Nanobody substitutions against a Methylobacillus phosphatase-like domain

This site asked a binder to cover exposed hydrophobic side chains while accommodating the charged groups around them. The target was a beta-lactamase hydrolase-like protein phosphatase-like domain-containing protein from Methylobacillus, in which a helix bearing alanine, leucine and glutamate lay beside a strand bearing arginine, valine and histidine. All structures and binding outcomes described here were computed, not measured.

Target sequence: MTLTTNTFSDKFSSCPQLTVEQVADAAAAGFKTIINNRPDGEGGAEQPRSEDIRQAAEAHGLRYVHIPVVPGQMTPAQVEELAALLPSLPTPILGFCKLGTRAVNIYQQALARSPQS

Starting nanobody, 113 residues: EVQLVESGGGVVQPGGSLRLSCVASRIISRIFAMAWYRQTPGNQRDWLATIIIDGTPYYADSVKGRFTVSRDNAKNTVYLQMNSLRPEDTALYYCRDFDRNYWGQGTLVTVSS

The predicted pose of the binder on its target:
Amino acid sequence: MTLTTNTFSDKFSSCPQLTVEQVADAAAAGFKTIINNRPDGEGGAEQPRSEDIRQAAEAHGLRYVHIPVVPGQMTPAQVEELAALLPSLPTPILGFCKLGTRAVNIYQQALARSPQS
Amino acid sequence: EVQLVESGGGVVQPGGSLRLSCVASRIISRIFAMAWYRQTPGNQRDWLATIIIDGTPYYADSVKGRFTVSRDNAKNTVYLQMNSLRPEDTALYYCRDFDRNYWGQGTLVTVSS
Repeated sequence: MTLTTNTFSDKFSSCPQLTVEQVADAAAAGFKTIINNRPDGEGGAEQPRSEDIRQAAEAHGLRYVHIPVVPGQMTPAQVEELAALLPSLPTPILGFCKLGTRAVNIYQQALARSPQS
Repeated sequence: EVQLVESGGGVVQPGGSLRLSCVASRIISRIFAMAWYRQTPGNQRDWLATIIIDGTPYYADSVKGRFTVSRDNAKNTVYLQMNSLRPEDTALYYCRDFDRNYWGQGTLVTVSS
């Protein structure tokens, strides 16, 4: 039940696919927002559904965002969408996909589009 | 059970205006964000605009200045006002509730002379 994260900054960390149970660990660790960048069904029947993660996040008072990114097929519109949401999302944010790499990549690109120094 | 219903699409001449509506079955003042997308055949859905729970709107660069997203909490409805329409705005338009990964049938907008 231990949640292991890769810290990118004081505002953002990433991790591999969360389980429903690990949402409680994310809340206990102080995360305020979960971003899911994994399309439903990518990992087959054993992958938790976005809806199940969302319900757990809501139950723990966390903000939940699902912007699915197909591996190797991230689009500018997906980056723009996240960039638009970032100023309104409570921090720190925990982003996940299968391995965490898509979550970090889209976050970095969305930050680059934000007009903050 | 109906989650979201888009309407207001139609045929319009270039330079014209349309207002799309998205009626939700859940109370929209409790939804973190509502968003509009459009899709043409063979392409991924393109994000257009988002309205956050506090009422703040955001727009994709492609529609800034022409499209306005708004909401009416009393009518449980989100709107997309589309002005200065162009033939490239022809698409199937969808709304989305960020609390759910649910898509309706969309509403078709055709811009042609």

Numbering ran sequentially along each chain, without an antibody scheme. At the start, binder Phe32 in CDR1 and Ile52 and Tyr58 in CDR2 covered the region around target Ala84, Leu85, Ser88 and Leu89, while framework residues Tyr37 and Trp47 met target Glu81. In CDR3, Arg96 hydrogen-bonded to the backbone of target His66.

Binding after changing binder phenylalanine 98 to isoleucine was predicted to be weaker. The CDR3 ring had rested against target Val65, Glu81 and Leu85, bridging strand and helix. The variant could not be placed reliably, so no new contacts explained the loss. Phe98 stayed.

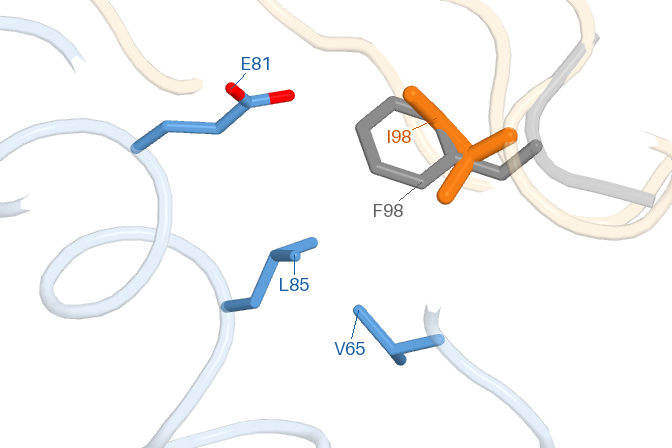
Phenylalanine 98 to isoleucine, overlaid on the earlier pose, with the old side chain gray, the new one orange, and target Val65, Glu81 and Leu85 blue. Throughout, dashed lines are the polar contacts of just the one model drawn; the text goes by what most predictions agree on, which may be fewer bonds.

Versus the running best, the threonine 56 to lysine variant was predicted to be the stronger binder. Neither side chain at this CDR2 position made lasting contact with the target, leaving the gain unexplained. Lys56 was carried forward.

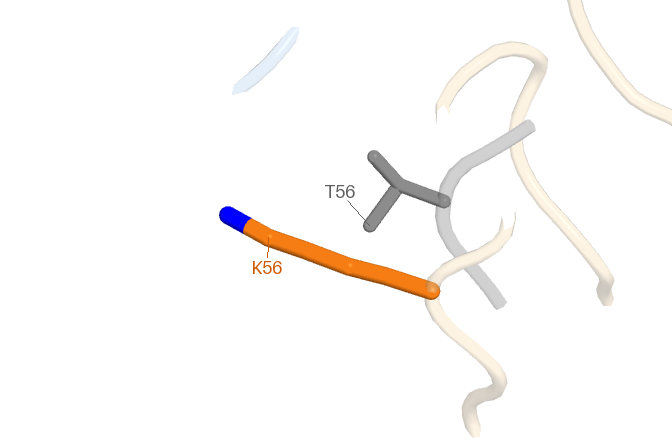
Threonine 56 to lysine, with no target residue near enough to draw.

For the aspartate 99 to glutamate variant, modelled binding deteriorated sharply. Asp99 in CDR3 had formed a salt bridge with target Arg63. Glutamate kept the charge, but the variant had no dependable binding orientation, suggesting that the extra methylene fitted poorly in this version of the binder. Asp99 was retained.

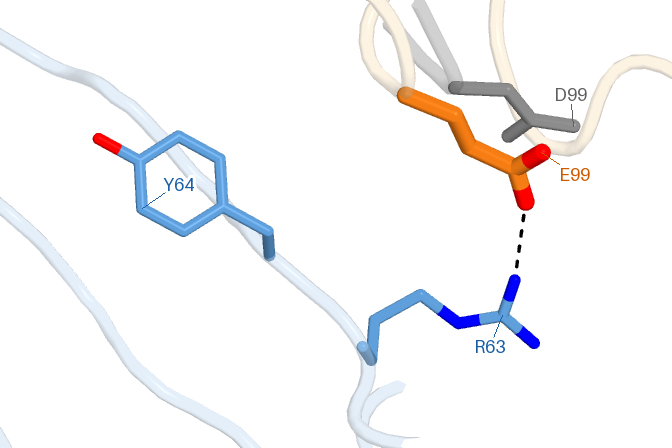
Aspartate 99 to glutamate, beside target Arg63 and Tyr64.

Phenylalanine 32 to tryptophan and tyrosine 58 to leucine, applied together, yielded a binder predicted to be tighter. Trp32 kept the old ring's contacts with target Arg63, Leu85 and Leu89 and exchanged target Ser88 for Val65. Leu58 stayed against target Ala84 and also reached Leu85. Fuller coverage of the hydrophobic patch may have helped, although neither substitution was tested alone. Binder Gln44 and Asp46 gained contact with target Thr75 and Ala77, respectively, while binder Phe98 left target Glu81 and binder Asp99 lost its salt bridge. Both substitutions were kept.

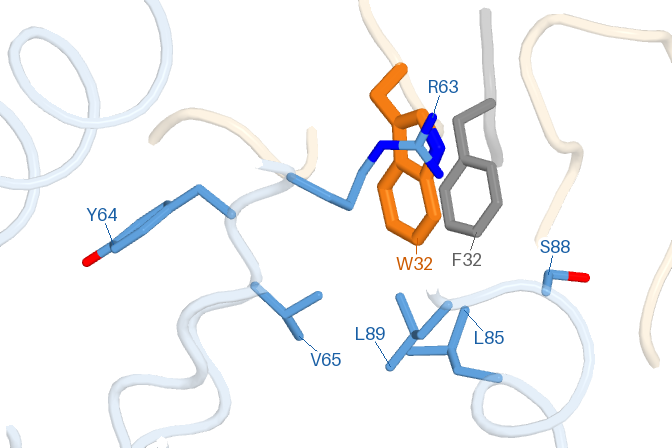
Phenylalanine 32 to tryptophan, among target Arg63, Val65, Leu85, Ser88 and Leu89.

Predicted binding after changing aspartate 99 to valine was far weaker. Binder Asp99 now lay against target Arg54, whose positive charge may have suited a carboxylate better than a branched hydrocarbon. The variant found no convincing placement and was dropped.

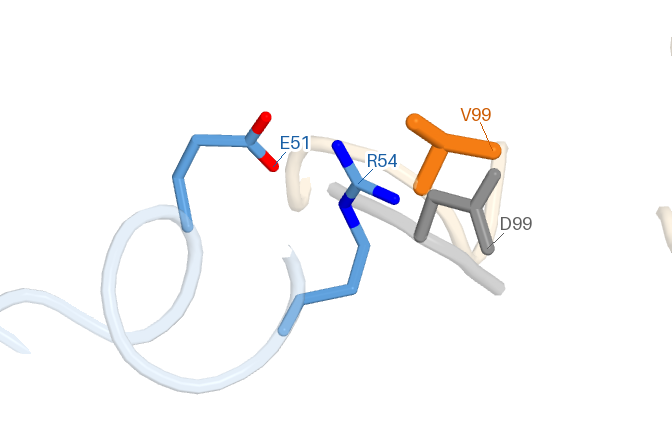
Aspartate 99 to valine, overlaid near target Glu51 and Arg54.

Against the running best, the variant combining tryptophan 32 to tyrosine with leucine 58 to isoleucine was computed to be much the weaker binder. Both outgoing residues had touched target Leu85 and its neighbors. A smaller, hydroxyl-bearing ring or altered branching could have spoiled that fit, but the complex was uncertain and the effects were inseparable. Neither was kept.

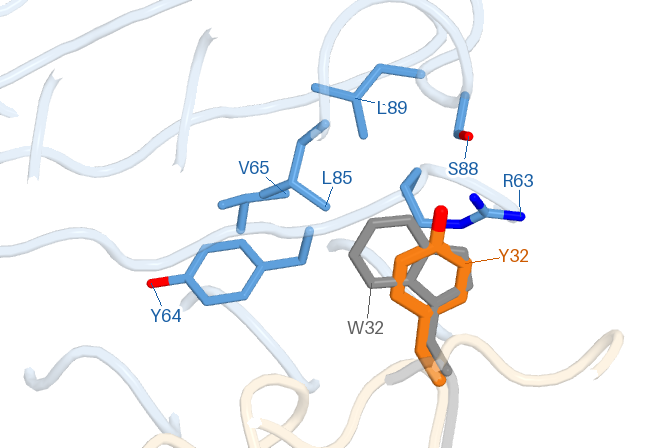
Tryptophan 32 to tyrosine, overlaid near target Arg63, Val65, Leu85 and Leu89.

For the arginine 96 to serine variant, predicted binding fell steeply. Arginine had hydrogen-bonded to the backbone of target His66, which serine was presumably too short to reach. Serine held no persistent contact, and the nanobody adopted a different orientation. Arg96 stayed.

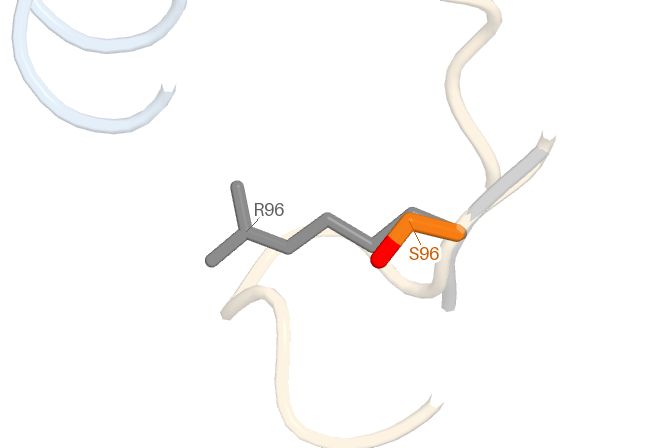
Arginine 96 to serine, with the old binder overlaid on the new pose and no target residue in drawing range.

Arginine 96 to isoleucine yielded a far looser binder in the prediction. Its hydrocarbon side chain could not donate the hydrogen bond to target His66, and no trustworthy complex emerged. Hydrophobic bulk apparently could not replace the guanidinium group, and the substitution was discarded.

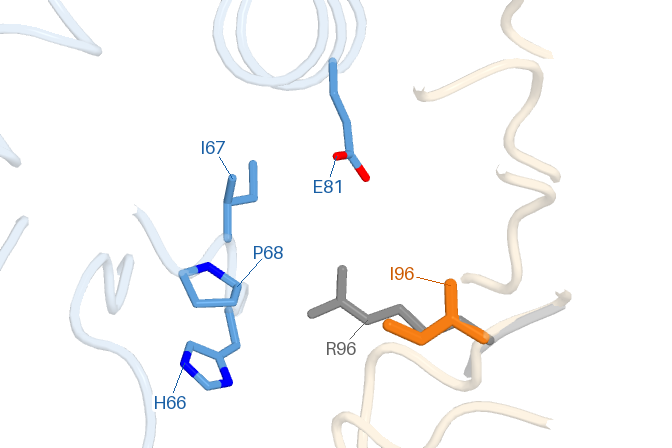
Arginine 96 to isoleucine, overlaid near target His66, Ile67, Pro68 and Glu81.

Binding after changing aspartate 99 to tyrosine was expected to be much weaker. A large neutral ring replaced the acid beside target Arg54, and the nanobody's position became uncertain. As with valine, loss of the charge was a plausible contributor. The running best was unchanged.

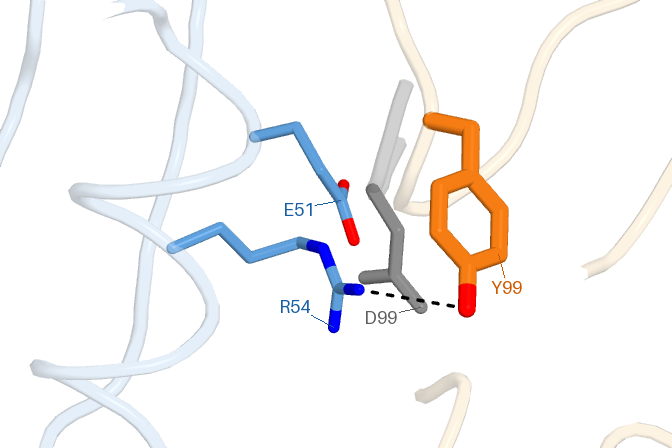
Aspartate 99 to tyrosine, near target Glu51 and Arg54.

Versus the running best, the variant with isoleucine 52 to arginine and arginine 100 to serine was predicted to be by far the weaker binder. Binder Ile52 had only grazed target Leu85, while Arg100 in CDR3 had formed a salt bridge with target Glu51 despite lying near the positive target Arg54. The pair put a charge by the hydrophobic patch and removed an ion pair, and either could have mattered. It gave no reliable complex and was set aside.

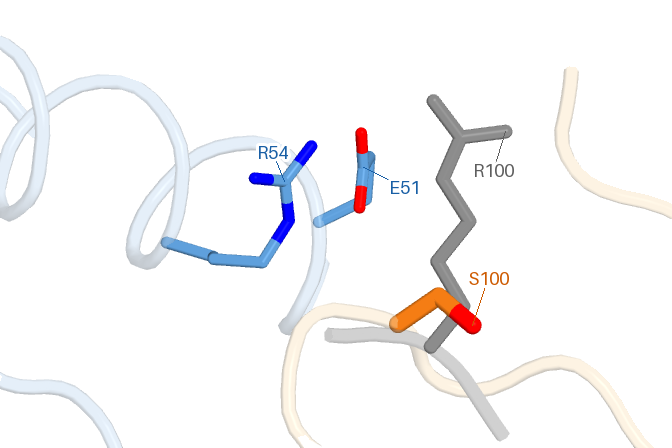
Arginine 100 to serine, near target Glu51 and Arg54.

For the phenylalanine 98 to isoleucine variant, now made alongside Trp32, Lys56 and Leu58, predicted binding improved. Phenylalanine had touched target Val65 and Leu85. Isoleucine lay against target Glu81 and Leu85, and its backbone hydrogen-bonded to that of target His66. Binder Arg96 gained a salt bridge with target Glu81, and binder Asn101 met target His66 and Pro68. The smaller side chain may have let CDR3 settle along the strand. Since it had been unfavorable in the starting design, the benefit apparently depended on the intervening substitutions. Ile98 was adopted.

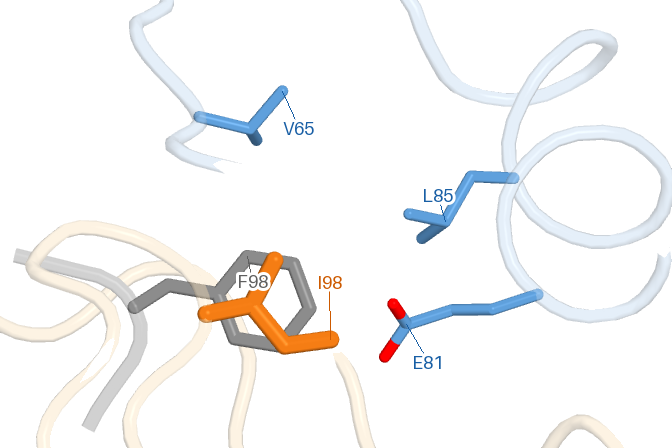
Phenylalanine 98 to isoleucine, beside target Val65, Glu81 and Leu85.

Aspartate 99 to glutamate, applied to this design, yielded a much tighter binder in the model. Aspartate had only brushed target Arg54, Tyr64, Val65 and His66, whereas glutamate formed a salt bridge with target Arg63. Binder Ile52 also settled against target Leu85. The extra length, costly earlier, plausibly became useful once binder positions 32, 58 and 98 had changed. Glu99 was carried forward.

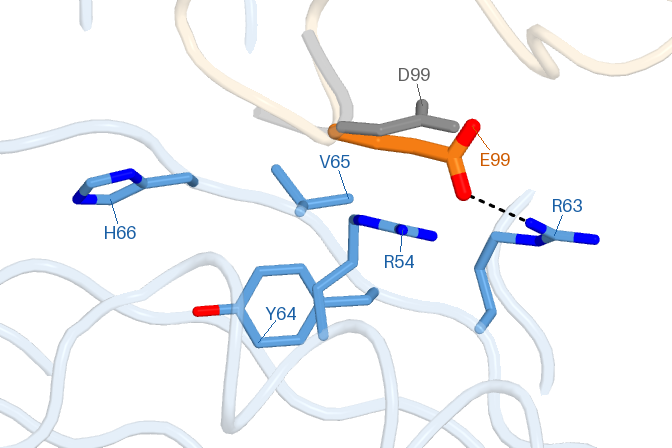
Aspartate 99 to glutamate, among target Arg54, Arg63, Tyr64, Val65 and His66.

Computed binding after changing alanine 35 to leucine and isoleucine 52 to arginine was far weaker. Ala35 in CDR1 had lightly touched target Glu81, and binder Ile52 had rested on target Leu85. Crowding at the first position or charge at the second might have been responsible, but no credible complex was obtained. Both were dropped.

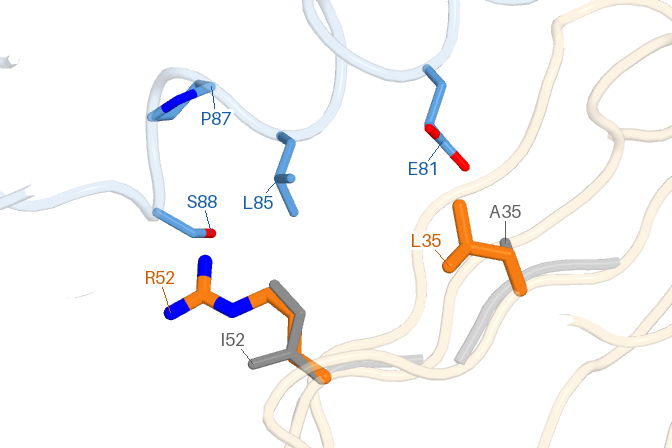
Alanine 35 to leucine and isoleucine 52 to arginine, overlaid near target Glu81, Leu85, Pro87 and Ser88.

Compared with the running best, the variant pairing isoleucine 52 to leucine with arginine 96 to leucine was predicted to bind much more weakly. Leu52 merely skimmed target Leu85 and Ser88, and Leu96 lost the bonds to target His66 and Glu81. The nanobody shifted, taking its Trp47 off target Ala77 and its Ile98 off target Val65 and Glu81. Earlier variants made the loss of Arg96 a likely contributor, while the effect of Leu52 alone remained unknown. Neither was retained.

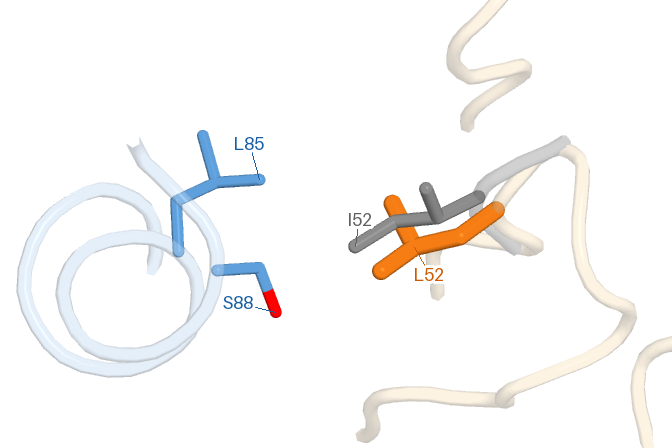
Isoleucine 52 to leucine, beside target Leu85 and Ser88.

For the arginine 100 to leucine variant, expected binding deteriorated greatly. Binder Arg100 now lay against target Arg54, like charge beside like, yet removing that apparent repulsion left the nanobody without a well-defined placement. The contacts did not account for this result. Arg100 stayed.

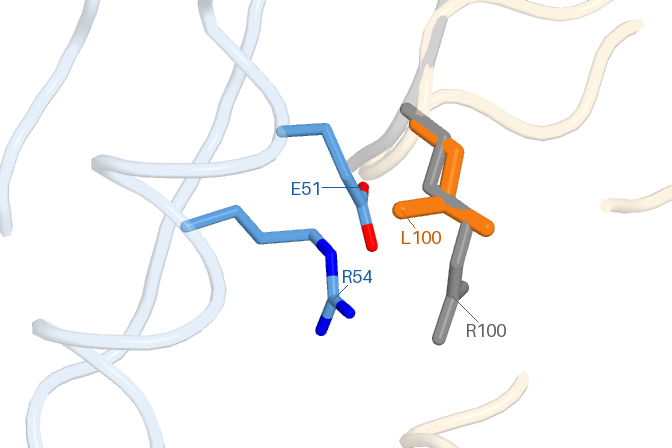
Arginine 100 to leucine, overlaid near target Glu51 and Arg54.

Arginine 96 to serine, applied to the running best, yielded a binder predicted to be far looser. Serine replaced neither the hydrogen bond to target His66 nor the salt bridge with target Glu81, and binder Trp47, Ile52 and Ile98 each lost some packing. New hydrogen bonds from binder Gln44 and Asp61 to target Gln73 and Glu80 apparently did not compensate, and the latter brought like charges together. Arg96 was kept.

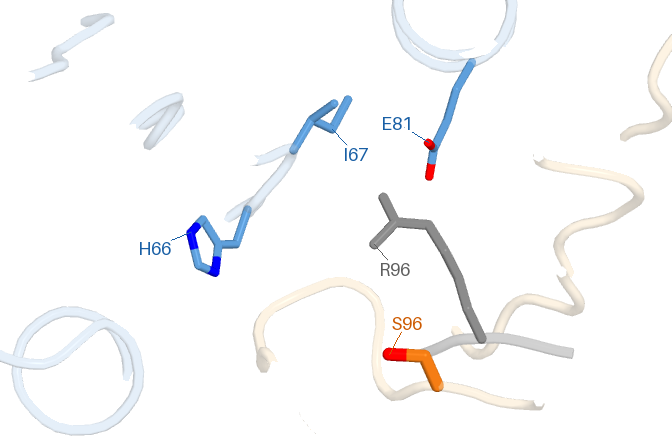
Arginine 96 to serine, near target His66, Ile67 and Glu81.

Modelled binding after changing asparagine 101 to aspartate was much weaker. The neutral CDR3 amide had rested against target His66 and Pro68, whereas the variant had no clear seat on the target. Because the two side chains are similar in shape, the added charge or lost hydrogen-bond donor seemed the likelier cause. Asn101 remained.

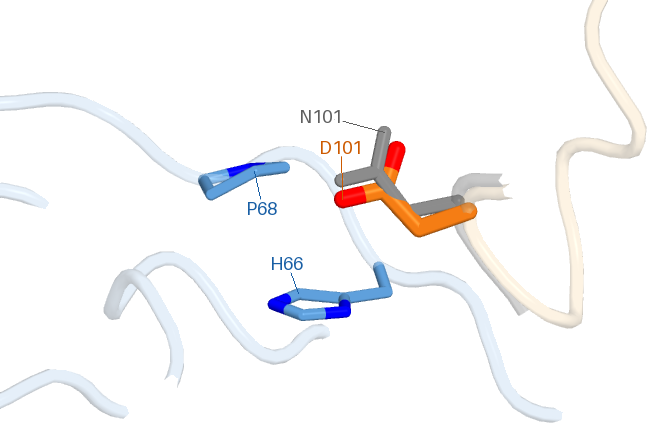
Asparagine 101 to aspartate, overlaid near target His66 and Pro68.

Versus the running best, the arginine 100 to histidine variant was predicted to be the weaker binder. Histidine kept the contact with target Arg54 and hydrogen-bonded to target Glu51, and binder Gln44, Asp46 and Asp61 gained contacts. However, binder Arg96 lost its salt bridge, and binder Trp47 and Ile52 left target Ala77 and Leu85, respectively. Those losses may have outweighed the local gain, and the substitution was dropped.

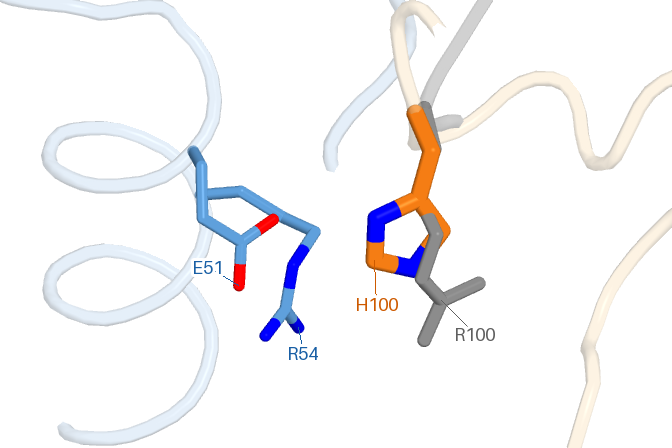
Arginine 100 to histidine, beside target Glu51 and Arg54.

The best design overall combined phenylalanine 32 to tryptophan, threonine 56 to lysine, tyrosine 58 to leucine, phenylalanine 98 to isoleucine and aspartate 99 to glutamate. It was predicted to bind far better than the starting nanobody, and its interface was modelled with confidence.

Final sequence: EVQLVESGGGVVQPGGSLRLSCVASRIISRIWAMAWYRQTPGNQRDWLATIIIDGKPLYADSVKGRFTVSRDNAKNTVYLQMNSLRPEDTALYYCRDIERNYWGQGTLVTVSS

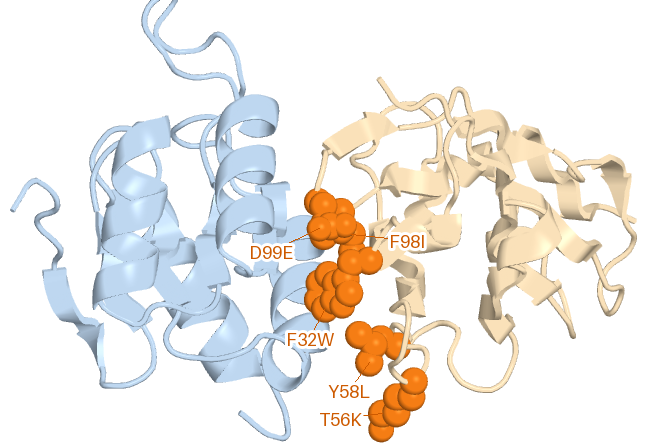
The whole final complex, with the target pale blue, the binder pale orange and the substituted side chains as orange spheres.

The predictions favored hydrophobic cover around target Leu85, supplied by binder Trp32, Ile52, Leu58 and Ile98, with Trp32 and Leu58 supported only as a pair. The framework aromatics Tyr37 and Trp47, never varied, lay along the same target helix. Lys56 helped without a steady contact.

In CDR3, the predictions favored a long, positive hydrogen-bond donor, Arg96, to engage target His66 and Glu81, together with arginine at 100 and a neutral amide at 101. Position 99 suited an acid able to reach a target arginine. Glu99 and Ile98 both helped only after other changes, so a rejected substitution could merit another try in a new background. The predictions disfavored replacing binder Arg96 or Arg100, placing valine or tyrosine at 99, and placing an acid at 101. Arginine at 52 was also suspect, although it was tested only in combination.